Client: The target is a NIPSNAP domain-containing protein from Stappiaceae.

Target sequence: MITCYIKYEIEPAKLNEFEEYARMWIPLVEKFGGTHHGYYLPHESPSDLAVCLFSFPSLADYEAYRAKSMEDADCQKAFRFAEETACIRRYDRHFLRPVT

Starting minibinder: GPYAGLSAEEIVEIMVENAGPAYGYVFELYGEAKNPKKRKRNIKQLKKIAKLLKKVAKDKSESKERRENAKEALKAVKRAIKQLKRMQ

Consultant: The structures and binding effects here are model predictions, so experiments might show something different.

Client: Identify the impact of E28R on binding strength.

Consultant: Predicted binding strength falls sharply. Glu28, in the binder's second helix, forms salt bridges with the target's Arg66 and Arg93. With arginine there, the model cannot place the binder reliably, probably because a positive charge now faces two others. The starting design remains the baseline.

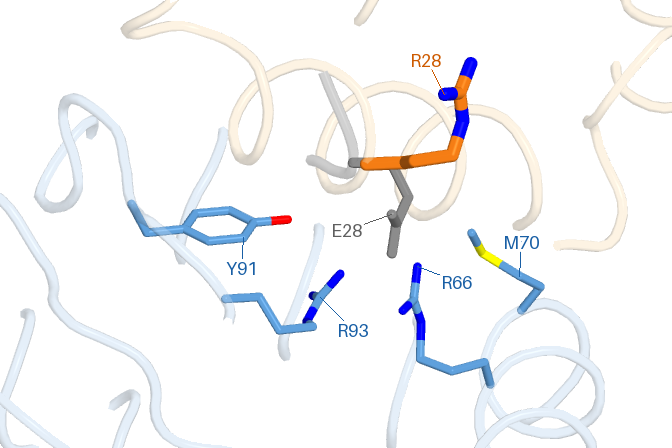
E28R laid onto the earlier pose near target Arg66 and Arg93, with the old side chain gray, the new one orange and target residues blue. The close-ups each come from a single predicted structure, whose polar contacts are dashed; only those that persist from model to model count as bonds in the text.

Client: Is the G20L variant a poorer binder than the baseline?

Consultant: Yes, it is predicted to be far poorer. Gly20, also in the second helix, only grazes target Gln76, and the leucine variant has no trustworthy binding position. There may be no room for a side chain, or the backbone may need glycine's flexibility. Glycine stays.

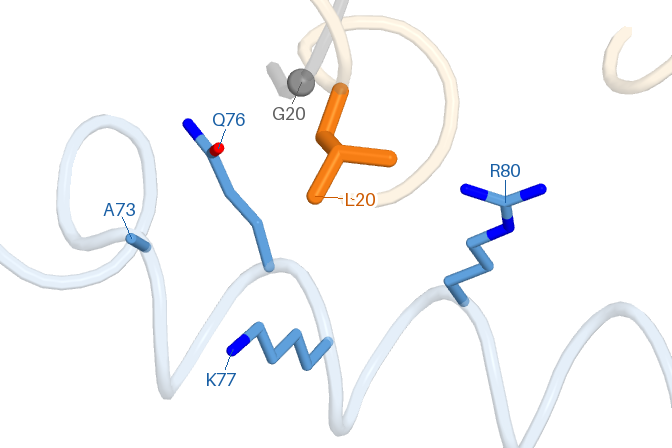
G20L laid onto the earlier pose beside target Gln76, Lys77 and Arg80.

Client: Does Q83R make this a better or a worse binder?

Consultant: A better one, in the predictions. Gln83, in the binder's fourth helix, hardly reaches target Ile88 and Arg89. Arginine forms a salt bridge with the target's Glu83, rests against Ala86 and hydrogen-bonds to the backbone of Ile88. Its reach and charge seem to outweigh some losses elsewhere, including binder Arg79's salt bridge to the same glutamate. Q83R joins the baseline.

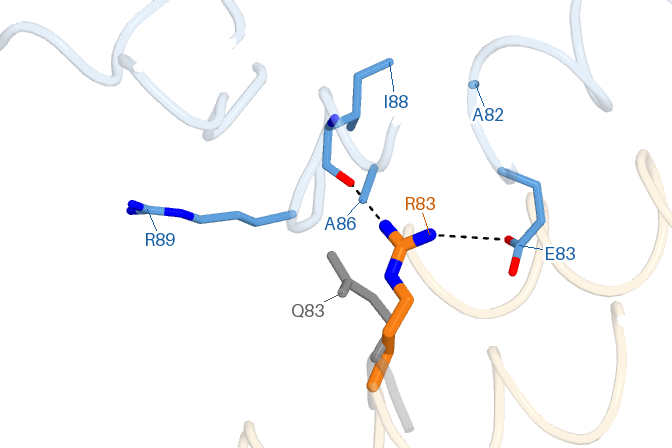
Q83R with target Glu83, Ala86, Ile88 and Arg89.

Client: Is binding diminished in the Y23F variant?

Consultant: No, predicted binding is about the same. Tyr23, in the second helix, lies against target Phe79, Arg80 and Glu83, and phenylalanine does likewise. This suggests that the ring does the work and the hydroxyl adds little. The baseline keeps tyrosine.

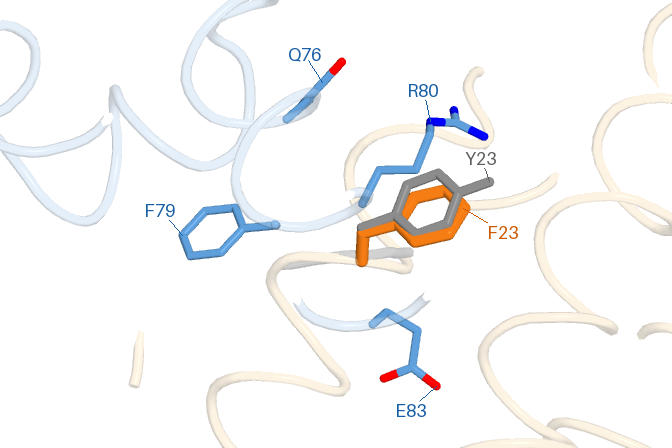
Y23F with target Phe79, Arg80 and Glu83.

Client: What does A76K do to binding strength?

Consultant: It greatly reduces predicted binding. Ala76, in the fourth helix, brushes target Glu83, whereas lysine makes no lasting contact with the target. Binder Arg79 regains its salt bridge, while binder Tyr3 loses a hydrogen bond to target Glu71. These shifts don't explain so large a drop. The replacement is discarded.

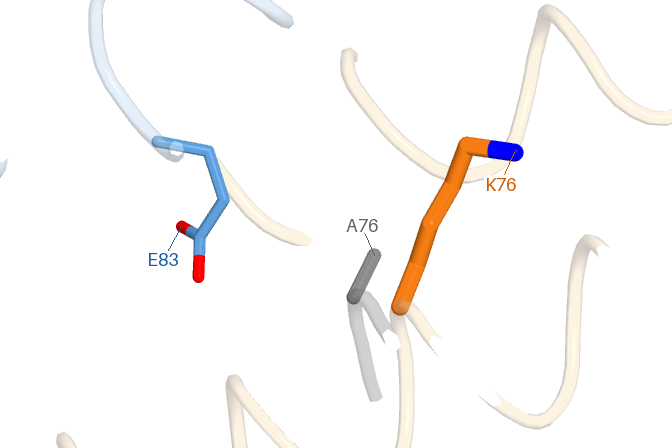
A76K near target Glu83.

Client: Is the variant with both Y3E and R83K poorer than the baseline?

Consultant: Yes, far poorer by prediction. In the baseline, Tyr3 in the binder's opening loop leans on target Met70 and hydrogen-bonds to Glu71, while binder Arg83 pairs with target Glu83. The double variant finds no dependable docking. Glutamate removes a ring and might repel Glu71, but this candidate cannot separate the two replacements. Neither is kept.

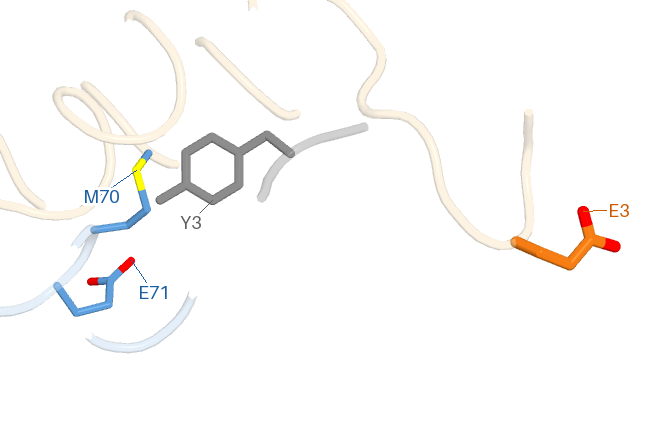
Y3E laid onto the earlier pose beside target Met70 and Glu71.

Client: Do E28W and R83D together give a better or a worse binder?

Consultant: A much worse one is predicted, with no convincing arrangement on the target. Tryptophan cannot reproduce Glu28's salt bridges to target Arg66 and Arg93, and aspartate puts a negative charge where binder Arg83 meets target Glu83. Either could be damaging, and the baseline takes neither.

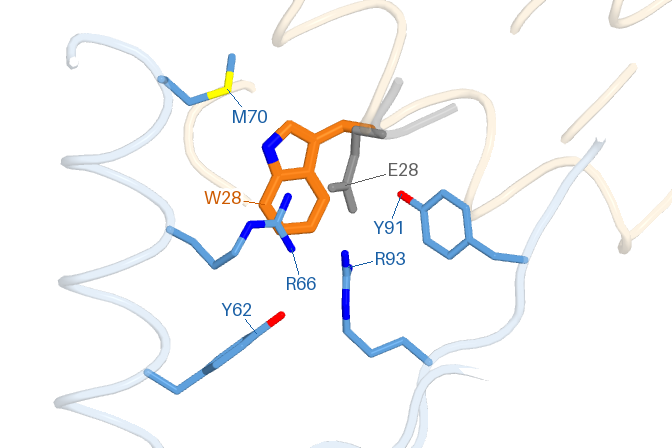
E28W laid onto the earlier pose among target Tyr62, Arg66, Tyr91 and Arg93.

Client: Does A76V diminish binding?

Consultant: No, predicted binding is enhanced. Valine, like alanine, only skims target Glu83, so direct contact doesn't account for the gain. Nearby, binder Arg79 gains a hydrogen bond to that glutamate's backbone, though binder Tyr3 loses its bond to target Glu71. A compact hydrophobic group may seat the fourth helix in a way that long, charged lysine cannot. A76V is carried forward.

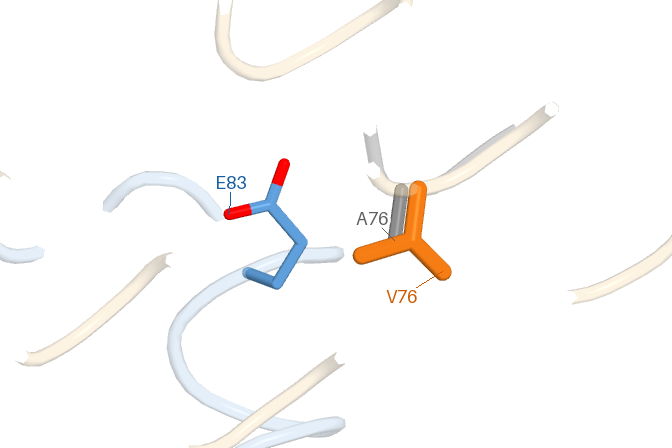
A76V near target Glu83.

Client: Identify the effect of F27L on binding strength.

Consultant: Computed binding strength decreases. Phe27, in the second helix, nestles among target Phe79, Ala82, Ile88 and Tyr91. Leucine keeps the backbone hydrogen bond to Tyr91 and still touches Phe79 and Ala82, but no longer packs against Ile88 or Tyr91. Binder Tyr30 also loses its hydrogen bond to target Glu83. This hydrophobic patch appears to need the larger ring, so Phe27 stays.

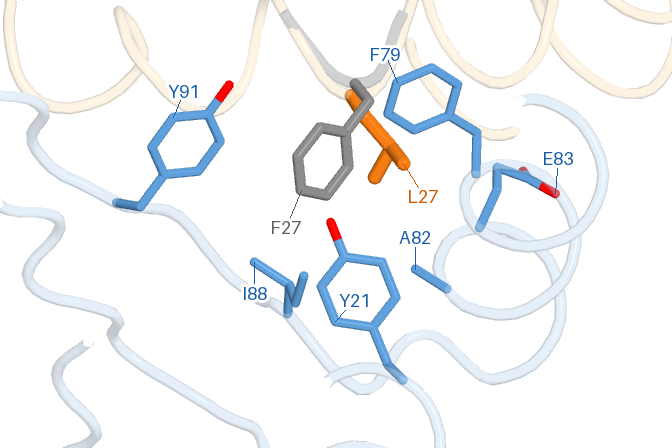
F27L among target Phe79, Ala82, Ile88 and Tyr91.

Client: Is the Y25L variant poorer than the baseline?

Consultant: Yes, it is expected to bind less well. Both tyrosine and leucine at this second-helix position make only glancing contact with target Met70, so the interface offers no clear reason. Tyrosine might support the binder's own fold. It is retained.

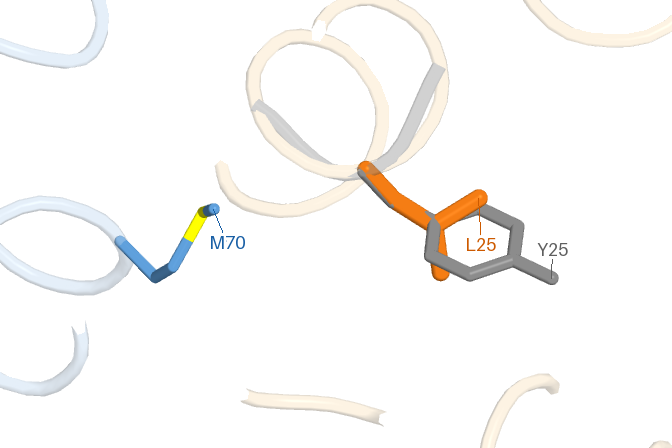
Y25L near target Met70.

Client: Do P21I and K85E together make a better or a worse binder?

Consultant: A better binder, according to the model. Pro21, in the second helix, scarcely touches target Met70 and Gln76, while isoleucine packs against Met70 and Glu71. Binder position 85, in the fourth helix, has no stable target contact as lysine or glutamate. The added hydrophobic packing is a plausible cause, but the change in overall charge could also matter, and neither replacement is tested alone. Both enter the baseline.

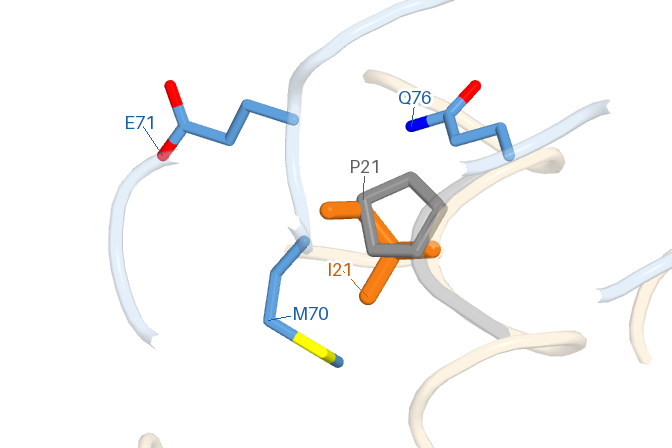
P21I with target Met70, Glu71 and Gln76.

Client: Is binding diminished with I21N and E28D?

Consultant: Yes, predicted binding is greatly diminished. Asparagine trades Ile21's packing on target Met70 and Glu71 for a hydrogen bond to Gln76. Aspartate keeps the salt bridge to target Arg66 but loses Arg93, presumably because it is one carbon shorter than glutamate. Binder Arg79 also loses contacts with target Glu83. The two effects cannot be told apart, and the baseline stands.

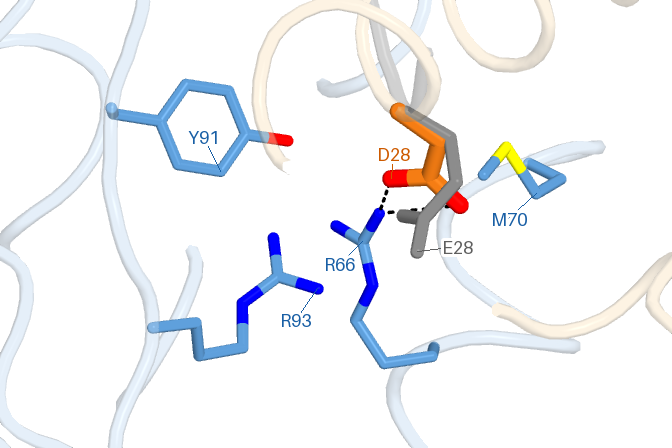
E28D with target Arg66, Tyr91 and Arg93.

Client: How does R83K alone affect binding strength?

Consultant: Predicted strength is essentially unaffected. Lysine gives up the salt bridge to target Glu83 and the contact with Ala86, but keeps the hydrogen bond to Ile88's backbone and lies along Arg89. That backbone bond may be what both long, basic side chains contribute. This also points to Y3E in the earlier paired loss, although the baseline has changed since. Arginine stays.

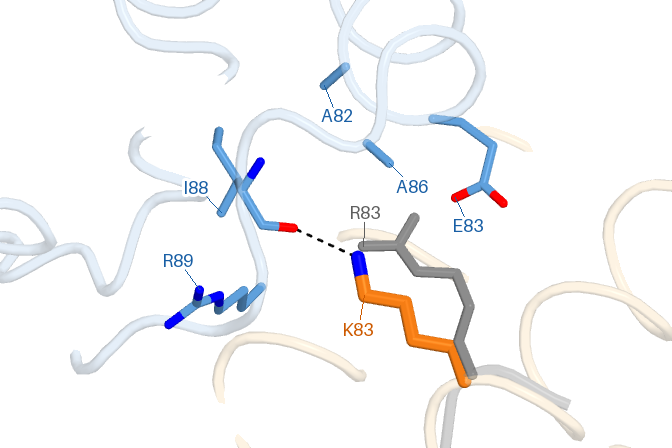
R83K with target Glu83, Ala86, Ile88 and Arg89.

Client: Is the A80K variant a poorer binder than the baseline?

Consultant: Yes, it is modelled as poorer. Ala80, in the fourth helix, is only just in touch with target Glu83, and lysine forms no salt bridge there. Meanwhile, binder Tyr30 loses its backbone hydrogen bond to target Tyr91, and binder Arg79 stops packing on Glu83. The longer side chain may nudge its neighbors out of place. Alanine is kept.

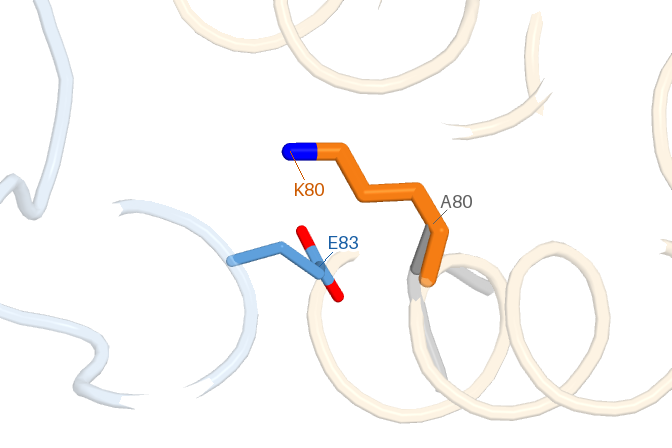
A80K near target Glu83.

Client: Would I21G with K34Y be better or worse?

Consultant: Much worse, in the predictions, and the binder docks differently. Glycine loses Ile21's packing on target Met70 and Glu71. Lys34, in the loop after the second helix, lies against target Arg90 and forms a salt bridge with Asp92. Tyrosine instead ends up against target Gln76, Phe79 and Arg80, hydrogen-bonding to Glu83. Removing two anchors may let the binder shift, though neither can be singled out. Both replacements are dropped.

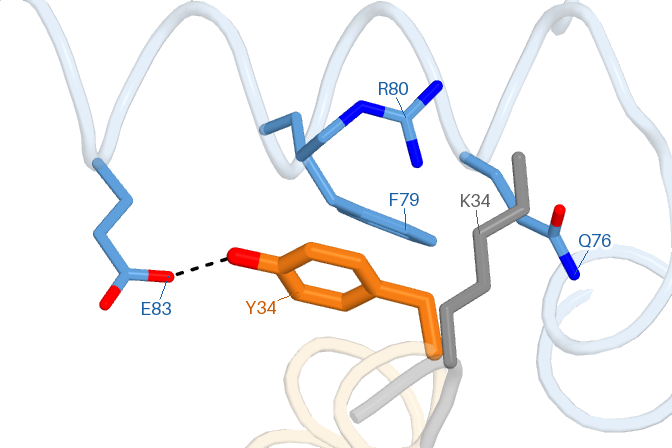
K34Y with the old binder laid onto the new pose, beside target Gln76, Phe79, Arg80 and Glu83.

Client: Does K34R diminish binding?

Consultant: No, predicted binding is comparable. Arginine keeps the salt bridge to target Asp92 and adds one to Glu9. However, where lysine sits near the like charge of target Lys7, arginine sits near that of Arg90, which may offset the extra pairing. The baseline keeps lysine.

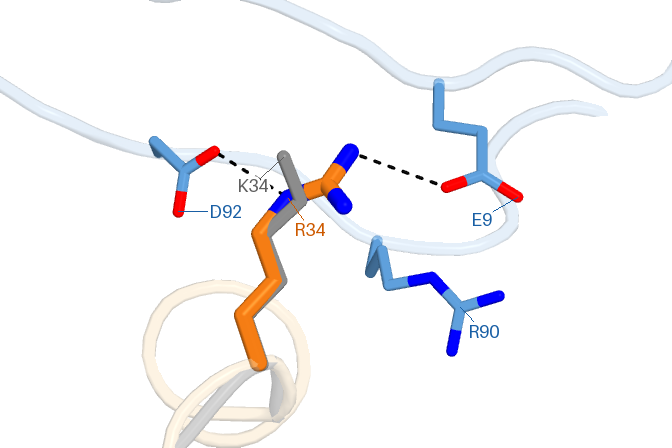
K34R with target Glu9, Arg90 and Asp92.

Client: Which design is best overall?

Consultant: The one carrying Q83R, A76V, P21I and K85E. It is predicted to bind far better than the starting design, with a confidently modelled interface.

Final sequence: GPYAGLSAEEIVEIMVENAGIAYGYVFELYGEAKNPKKRKRNIKQLKKIAKLLKKVAKDKSESKERRENAKEALKVVKRAIKRLERMQ

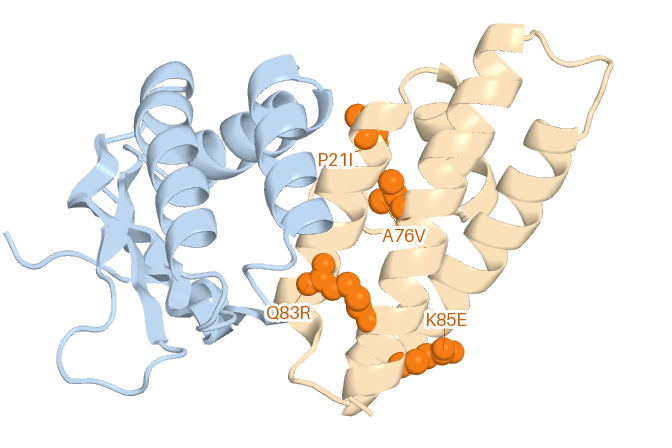
The final complex, with the target pale blue, the binder pale orange and the side chains that differ from the start as orange spheres.

Client: What does this target want from a binder?

Consultant: The predictions favor a hydrophobic center with well-matched charges around it. The binder's second helix carries much of the interface. Position 27 needs a large ring against target Phe79, Ala82, Ile88 and Tyr91, and position 23 accepts tyrosine or phenylalanine. Glutamate at 28 reaches both target Arg66 and Arg93. Tyr30, never varied, hydrogen-bonds to target Glu83 and the backbone of Tyr91. Isoleucine at 21 appears useful against target Met70, though it is only tested alongside other replacements.

Long, basic side chains suit binder position 34, beside target Asp92, and position 83, at the backbone of target Ile88. Binder Arg79 adds a salt bridge to target Glu83, and valine is favored at binder position 76.

The predictions argue against arginine at binder position 28, leucine at 20, 25 or 27, and lysine at 76 or 80, despite the acidic target residue nearby. Glutamate at 3, aspartate at 28 or 83, tryptophan at 28, asparagine or glycine at 21 and tyrosine at 34 are also suspect, but only from paired replacements. Even positions that hardly touch the target deserve care, since several of them change predicted binding substantially.